Designing a small helical binder for a Pseudoalteromonas protein

This site, on an integrating conjugative element protein from Pseudoalteromonas, mixes oily side chains with charged ones and with exposed backbone. A binder has to cover the nonpolar surface closely without leaving polar groups buried and unpaired. Every structure and outcome described here comes from computation, and no affinity has been measured.

The target sequence is: MATVGKTKPAEEYYTNLSFRDSKVDAEKASKLLKEARNSISREMFFPLVPSNMQPGVMKGFKFKETKRVQPFAVVGTDPLSIKWLRFRFDKLAELNAPIYVVEAESFQQLQAFSSEFSGLKFVPSSGDGIGKELKVGAYPFLVTSTGVWQ

The starting binder, a 73-residue minibinder with three helices, is: QKKLSIKEIYRLLFLYFFPGLRSKNGFFMPEAEAELREIFKENGISEEAADEIIEDFLENSDEYIEEFLSLFQ

Backbone model:
Amino acid sequence: MATVGKTKPAEEYYTNLSFRDSKVDAEKASKLLKEARNSISREMFFPLVPSNMQPGVMKGFKFKETKRVQPFAVVGTDPLSIKWLRFRFDKLAELNAPIYVVEAESFQQLQAFSSEFSGLKFVPSSGDGIGKELKVGAYPFLVTSTGVWQ
Amino acid sequence: QKKLSIKEIYRLLFLYFFPGLRSKNGFFMPEAEAELREIFKENGISEEAADEIIEDFLENSDEYIEEFLSLFQ
Repeated sequence: MATVGKTKPAEEYYTNLSFRDSKVDAEKASKLLKEARNSISREMFFPLVPSNMQPGVMKGFKFKETKRVQPFAVVGTDPLSIKWLRFRFDKLAELNAPIYVVEAESFQQLQAFSSEFSGLKFVPSSGDGIGKELKVGAYPFLVTSTGVWQ
Repeated sequence: QKKLSIKEIYRLLFLYFFPGLRSKNGFFMPEAEAELREIFKENGISEEAADEIIEDFLENSDEYIEEFLSLFQ
């Protein structure tokens, strides 16, 4: 029986997930995800390119109800995000707010970008999900339990 | 119809479920989850497979999130 990956490229695992039979494919996919954890590297999360947000000015707004969320920020590696981080540095550090970076070409670029902001925690994240959830088309911004703020 | 590699599925789970979708006590983001499910659907992953993938991630989220954070210090 031929097996997946008998001749693998050095940089990538090939898996031919067929999803026609949804029950069998669901169990197979879950098992393969657990196995893939051993090959996860930080480089596979880059580039980050949001399709529904861009750097820009935005107006803050309150949520209708307070949400159970620890504060976090959303930024890119653009000049506006840099100026905003400098402006908000003390507040972000006081809140212990992780900084989710939604635009970056590589881990090395992220690392260079973050080096100015010692004391803040930078984490790659998708801009497409959070932008759609909050109905926000621009970053940077801060999310708290009470709303979204620039 | 395109098929996602297992690494691409893992990447999507982390990028969409972090910062707020990933835990029992986290911020629930149903529209971000719906977007992720649409990406799975567009790439040939059945709704049932998506349910299993997402449920496994959420059930084990503390372990997955700690591993993820360790990649970026």

Each round mutates the best design so far, called the reference, and is compared with it. Mutations always refer to the binder.

Which direction does binding move with Glu63Ile? It is predicted to stay about flat, so the starting design remains the reference. Glu63, in the third helix, forms a salt bridge with target Arg37, whereas isoleucine only grazes that residue. The bridge appears dispensable, perhaps because binder Glu67 also pairs with Arg37.

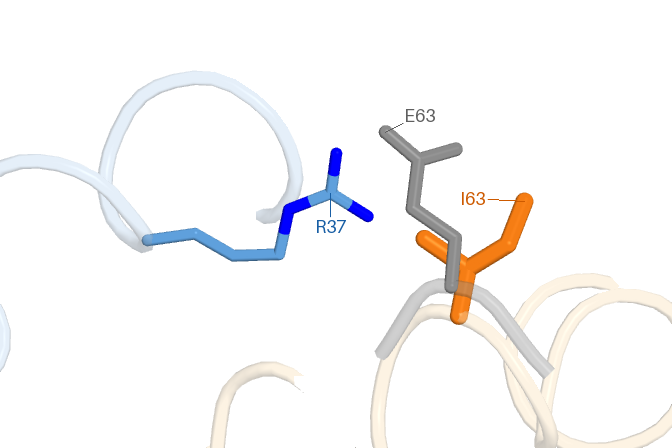
Glu63Ile beside target Arg37, with the old side chain in gray, the new one in orange and target residues in blue. Throughout, dashed lines are the polar contacts of just the one model drawn; some don't hold up in repeat predictions, and the text doesn't count them.

Is Tyr10Leu worth making? Yes, a large gain in binding is predicted, and this becomes the reference. In the first helix, Tyr10 lies against target Leu33, Arg37, Ile40, Met44 and Phe45. Leucine keeps Leu33, Arg37 and Ile40, gives up the others and adds Ala36, while binder Phe14 now reaches target Ile40. A compact aliphatic group probably fits this mostly oily patch better than a bulky ring with a hydroxyl.

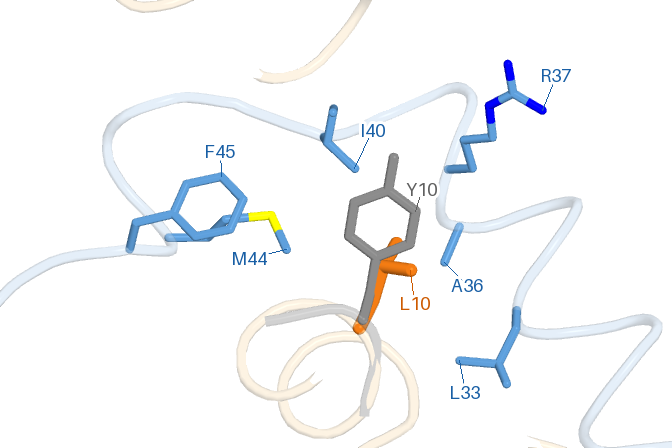
Tyr10Leu among target Leu33, Ala36, Arg37, Ile40, Met44 and Phe45.

Is the Leu15Trp variant stronger or weaker? Much weaker, by prediction, and it is dropped. Leu15, in the first helix, nestles among target Phe45, Leu48, Pro124, Ser125 and Ser126. Tryptophan loses Pro124 and Ser125, and binder Arg11 loses its hydrogen bonds to the backbone of target Phe45 and Pro47. The indole seems too large to sit here without disturbing its neighbors.

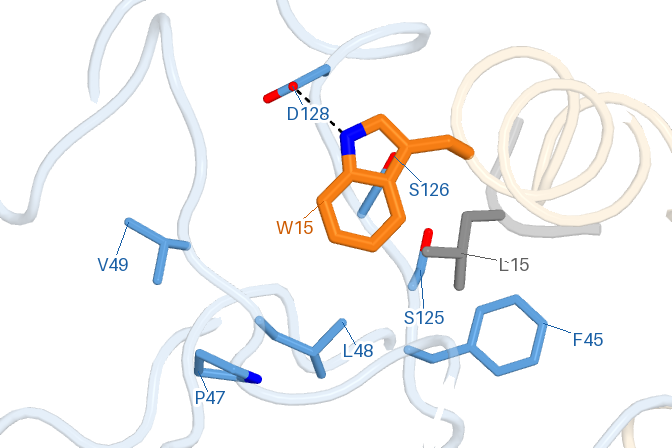
Leu15Trp with target Phe45, Pro47, Leu48, Ser125 and Ser126.

Which way does binding go with Tyr16His and Arg22Gln together? Upward in the prediction, making this the new reference. Both lie in the first helix. Tyr16 hydrogen-bonds to target Ser126 and touches Gly129, while histidine here simply rests on Ser126. Arg22 has no lasting contact, but glutamine hydrogen-bonds to target Tyr100. The binder also shifts, bringing its Asn25 against target Val69 and the backbone of Gln70. These new polar contacts may explain the gain, though neither mutation can be credited alone.

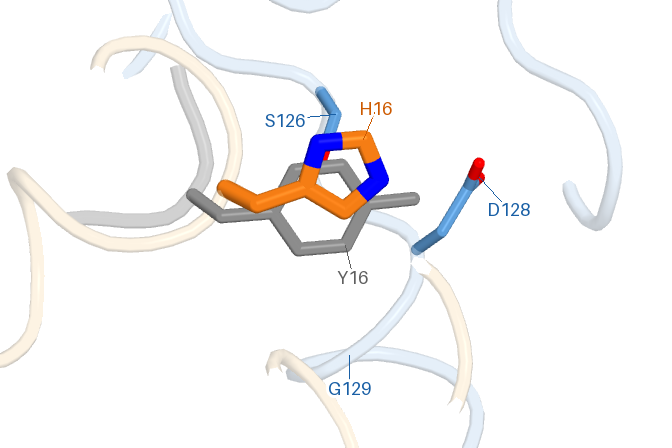
Tyr16His near target Ser126, Asp128 and Gly129.

Would Glu52Leu with Phe72Met be worthwhile? No, binding is predicted to fall sharply, and the reference stays. Both are in the third helix. Leucine keeps Glu52's contact with target Ala26 and adds Asp25, putting an oily group beside an acid. Binder Phe72 sits among target Arg42, Phe45, Phe46, Phe107 and Pro124, and methionine no longer reaches Phe46. That aromatic cluster plausibly prefers a ring, but either mutation could contribute.

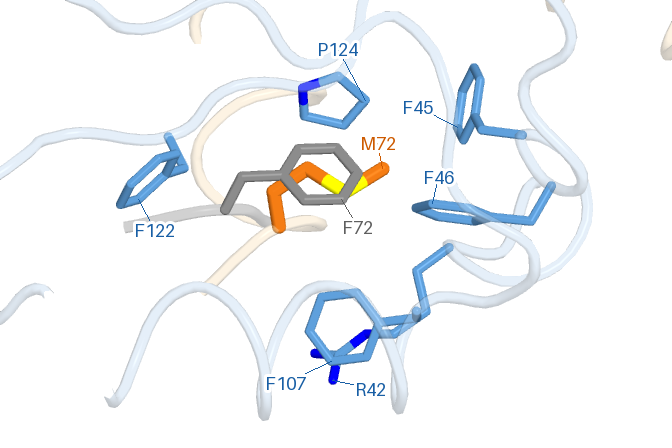
Phe72Met among target Arg42, Phe45, Phe46, Phe107 and Pro124.

Stronger or weaker: which describes Phe14Leu with Tyr64Phe? Stronger, as modelled, and both are carried forward in the new reference. At position 14 in the first helix, leucine keeps target Phe45 and releases Ile40. At position 64 in the third, phenylalanine keeps target Arg37 and adds Leu33. Trimming a ring and removing a hydroxyl may let the helices settle against this nonpolar surface, though their separate effects are unknown.

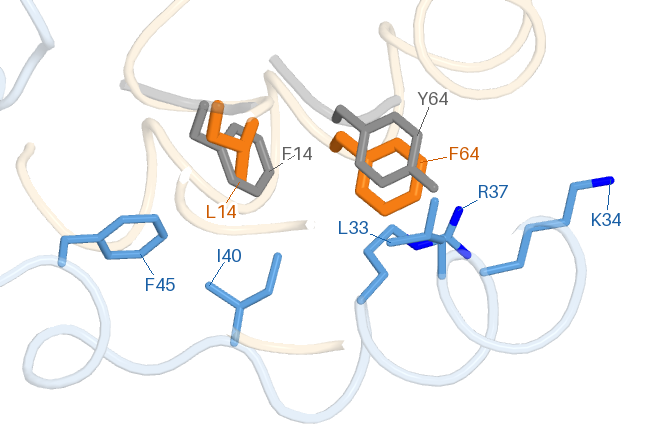
Tyr64Phe and Phe14Leu with target Leu33, Arg37, Ile40 and Phe45.

Where does binding head with Ser23Thr and Met29Val? Downward, according to the model, so neither is kept. Ser23, in the first helix, only brushes target Gln70 and Tyr100, while threonine touches Val69. Position 29, in the second helix, has no steady contact before or after. Binder Asn25 loses its hold on target Val69 and Gln70. Both new residues branch close to the backbone, which helices tend to dislike, so the cost may lie in the binder's local shape.

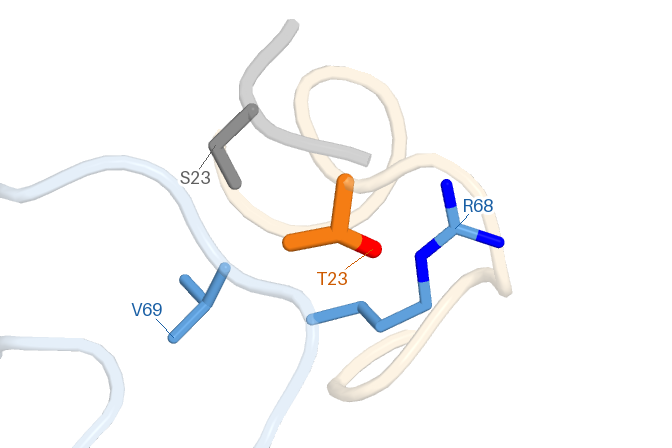
Ser23Thr near target Arg68 and Val69, with the old binder laid onto the new pose.

Is Ser23Thr worth making alongside Glu35Asp? Probably not, since binding is predicted to fall, and the reference is unchanged. Here threonine gives up serine's faint contacts and finds no replacement. In the second helix, the shorter Asp35 keeps Glu35's salt bridge to target Lys132 and remains near the like-charged Asp128, but stops packing against it. Binder His16 loses the hydrogen bond it makes to target Ser126 in the reference. Ser23Thr is common to this pair and the previous one, which makes it suspect without isolating it.

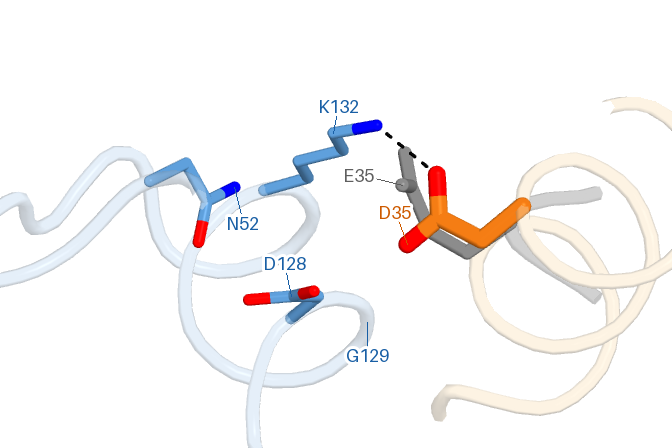
Glu35Asp with target Asp128, Gly129 and Lys132.

Do Glu31His and Phe68Lys make binding stronger or weaker? Weaker is the prediction, and both are discarded. In the second helix, histidine replaces Glu31's like-charge encounter with target Glu133 by a hydrogen bond, though it loses Gly129. In the third, lysine keeps Phe68's contacts with target Phe45, Val123 and Pro124 and hydrogen-bonds to the Pro124 backbone. Placing a charge on that oily surface may cost more than the new bonds repay, but the pair leaves the cause open.

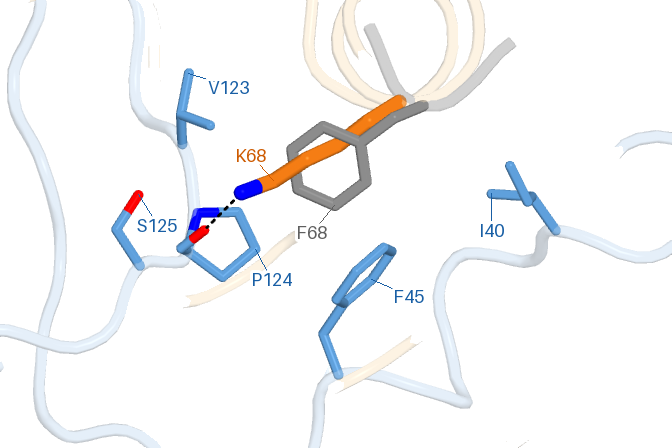
Phe68Lys with target Phe45, Val123 and Pro124.

Which direction does Glu31Phe take binding? The computed direction is down, so glutamate stays. Glu31 touches target Gly129, Lys132 and Glu133, whereas phenylalanine touches only Glu133. Binder Asn25 also loses packing against target Val69, Gln70 and Phe72. Removing an apparent repulsion is evidently not enough. Glutamate may suit this charged edge, with Lys132 nearby, better than either ring tried.

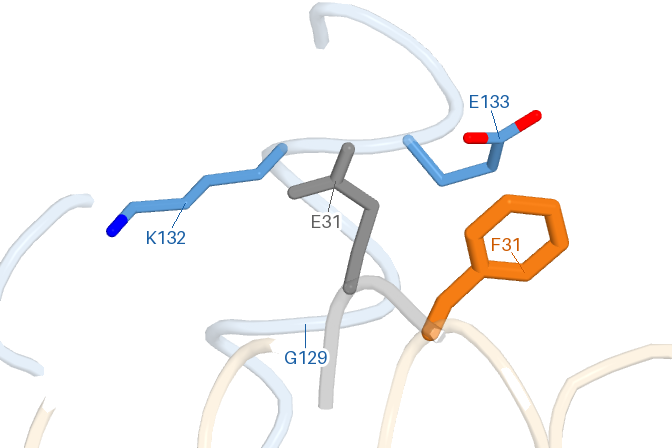
Glu31Phe beside target Gly129, Lys132 and Glu133.

Is there anything to gain from Phe18His with Phe27Tyr? Probably not; a drop in binding is predicted, and the reference stands. In the first helix, Phe18 rests on target Tyr100 and Val123, while histidine instead touches Ile130 and hydrogen-bonds to Ser125. In the second, Phe27 lies against target Val69, Phe72, Glu133 and Leu134, but tyrosine holds none of them as the binder shifts. Both rings become more polar, and the lost nonpolar packing probably outweighs the added hydrogen bonding.

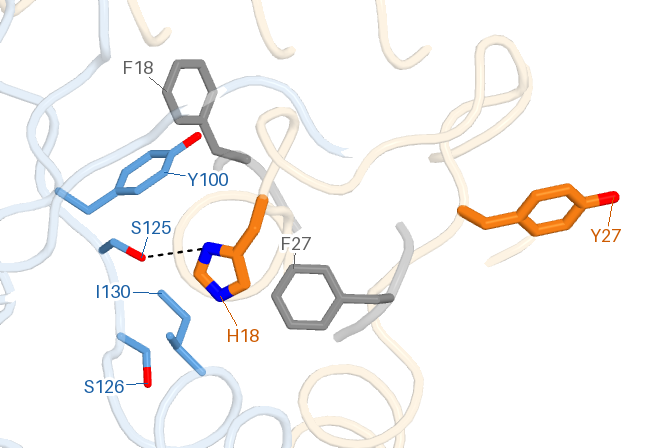
Phe18His and Phe27Tyr with target Tyr100, Ser125, Ser126 and Ile130, the old binder laid onto the new pose.

Is the variant with Ile9Tyr and Pro19Trp stronger or weaker? It is predicted to be far weaker and is set aside. In the reference's first helix, Ile9 scarcely meets target Leu33, and Pro19 fits against Tyr100 and Ser125. The variant cannot be placed reliably on the target, so there are no new contacts to interpret. Crowding by the larger rings, or a change in shape without proline, is only a guess.

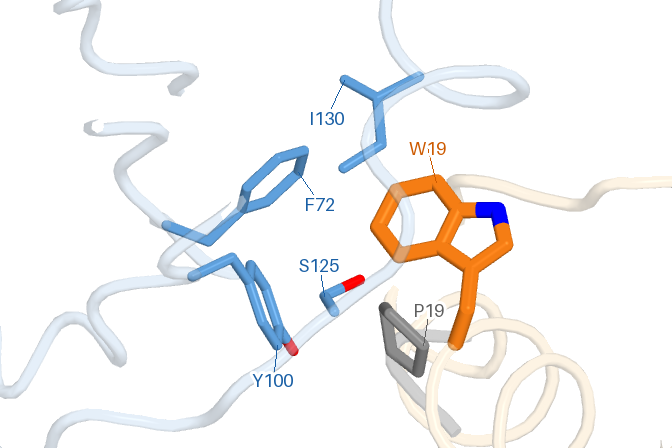
Pro19Trp with target Phe72, Tyr100, Ser125 and Ile130.

How does binding move with Leu15Phe and Phe72Glu? Steeply downward in the prediction, leaving the reference in place. Binder Leu15 and Phe72 both normally touch target Phe45 and Pro124, and the variant has no dependable bound arrangement. Enlarging one while charging the other could spoil this shared hydrophobic patch, although the blame cannot be divided.

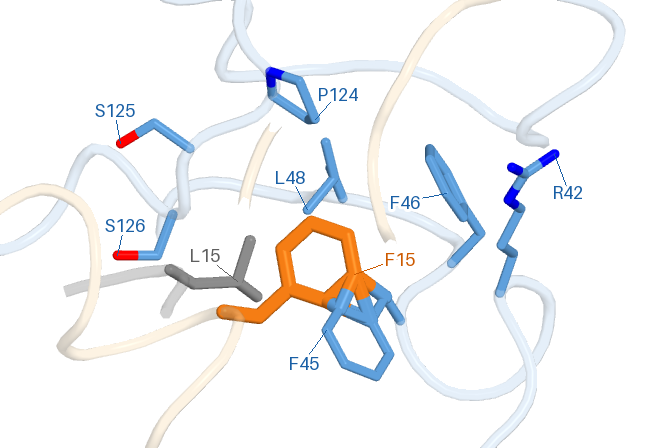
Leu15Phe with target Phe45, Leu48, Pro124, Ser125 and Ser126.

Does Leu15Gln pay off? No, a large loss of binding is predicted, and leucine stays. Glutamine retains target Phe45 and Leu48 and hydrogen-bonds to the Phe45 backbone, but loses packing on Pro124 and Ser125. As with tryptophan, binder Arg11 loses its bonds to the backbone of target Phe45 and Pro47. Since glutamine is close to leucine in size, this pocket appears to need nonpolar character as well as fit.

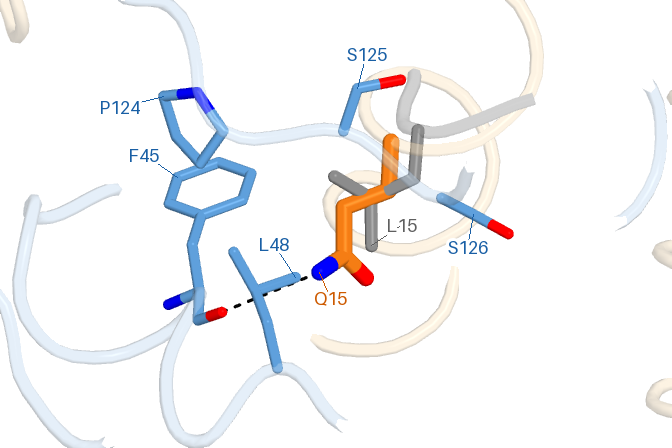
Leu15Gln among target Phe45, Leu48, Pro124, Ser125 and Ser126.

Stronger or weaker for Leu15Phe with Asp56Gln? Far weaker, as computed, and neither is adopted. Phenylalanine keeps target Phe45, Leu48 and Ser125 but loses Pro124 and the backbone hydrogen bond with Ser126. In the third helix, glutamine gives up Asp56's hydrogen bond to target Ser30 while adding contact with Ala26 and Ala29. The binder shifts, and its Ile6 and Leu10 leave target Leu33. The result fits a tight pocket at position 15, though Asp56Gln may share the cost.

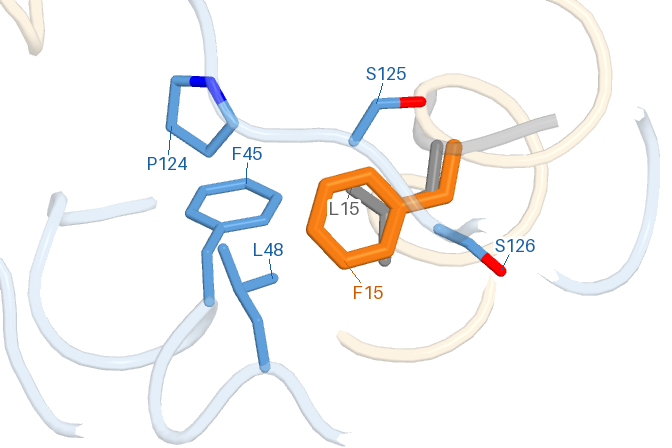
Leu15Phe shown against target Phe45, Leu48, Pro124, Ser125 and Ser126.

Which way do His16Tyr and Leu71Val move binding? Downward, by prediction, so the reference holds. Restoring tyrosine keeps contact with target Ser126 but loses histidine's hydrogen bond to it. In the third helix, valine keeps Leu71's contacts with target Ile40 and Arg42 but falls short of Ser41. Binder Asn25 again lets go of target Val69 and Gln70. These losses together may account for the decline, with neither mutation singled out.

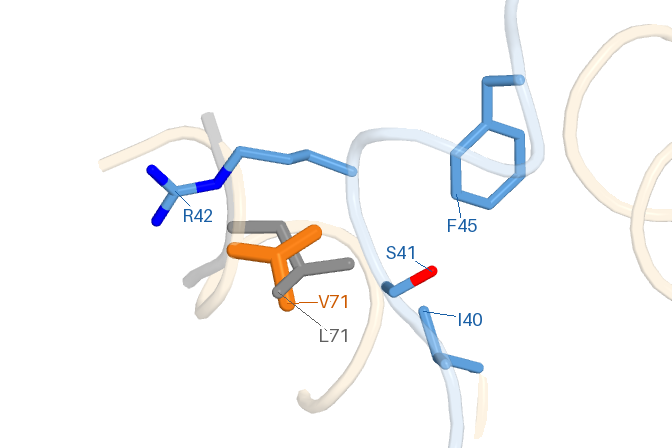
Leu71Val with target Ile40, Ser41, Arg42 and Phe45.

Is Glu35Ser worth making? Not for binding, since little change is expected, and it is not kept. Serine trades the salt bridge with target Lys132 for a hydrogen bond and removes the negative charge near Asp128. Binder His16 switches its hydrogen bond from target Ser126 to Asp128. The lost attraction and the relieved repulsion may roughly cancel.

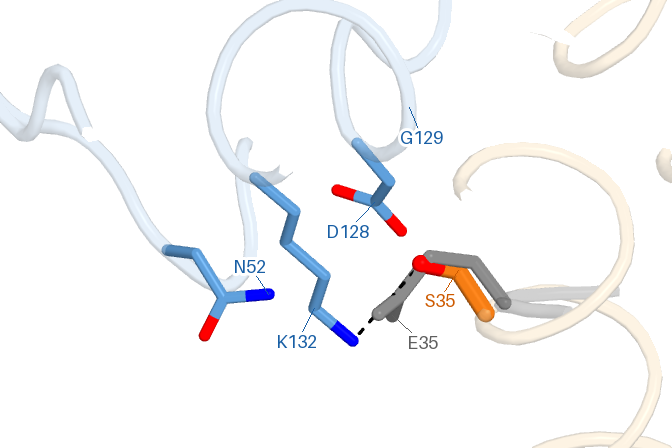
Glu35Ser near target Asp128, Gly129 and Lys132.

The best design overall carries Tyr10Leu, Phe14Leu, Tyr16His, Arg22Gln and Tyr64Phe. It has a confidently modelled interface and is predicted to bind far better than the start.

Its sequence is: QKKLSIKEILRLLLLHFFPGLQSKNGFFMPEAEAELREIFKENGISEEAADEIIEDFLENSDEFIEEFLSLFQ

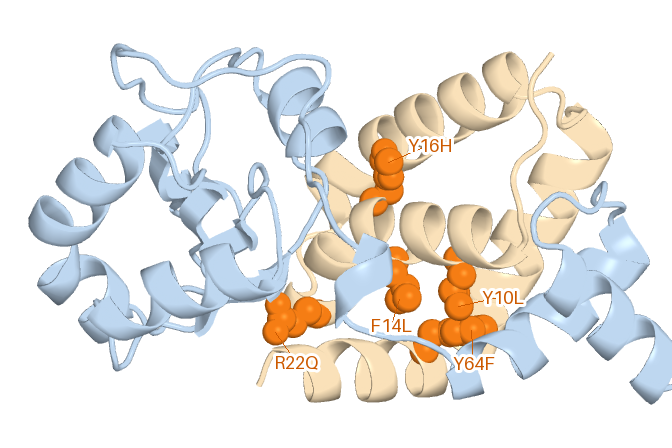
The whole final complex, with the target in pale blue, the binder in pale orange and the side chains that differ from the start as orange spheres.

For this target, the predictions favor closely fitting nonpolar side chains at the center. The clearest cases are binder Leu10, against target Leu33, Ala36 and Ile40, and binder Leu15, between target Phe45, Leu48 and Pro124. On the weaker evidence of paired mutations, they also favor Leu14, Pro19, Leu71 and phenylalanine at binder positions 18, 27, 64, 68 and 72.

Around that core, the favored design uses binder Arg11 and Asn25 to hydrogen-bond to the target backbone, His16 to meet target Ser126 and Gln22 to meet target Tyr100. Glutamate is preferred to a ring at binder position 31, while the salt bridges from positions 35 and 63 appear optional. The predictions argue against bulk at position 10, bulk or polarity at 15, and probably charge at 68 or 72. Above all, they discourage giving up snug hydrophobic packing for an extra hydrogen bond.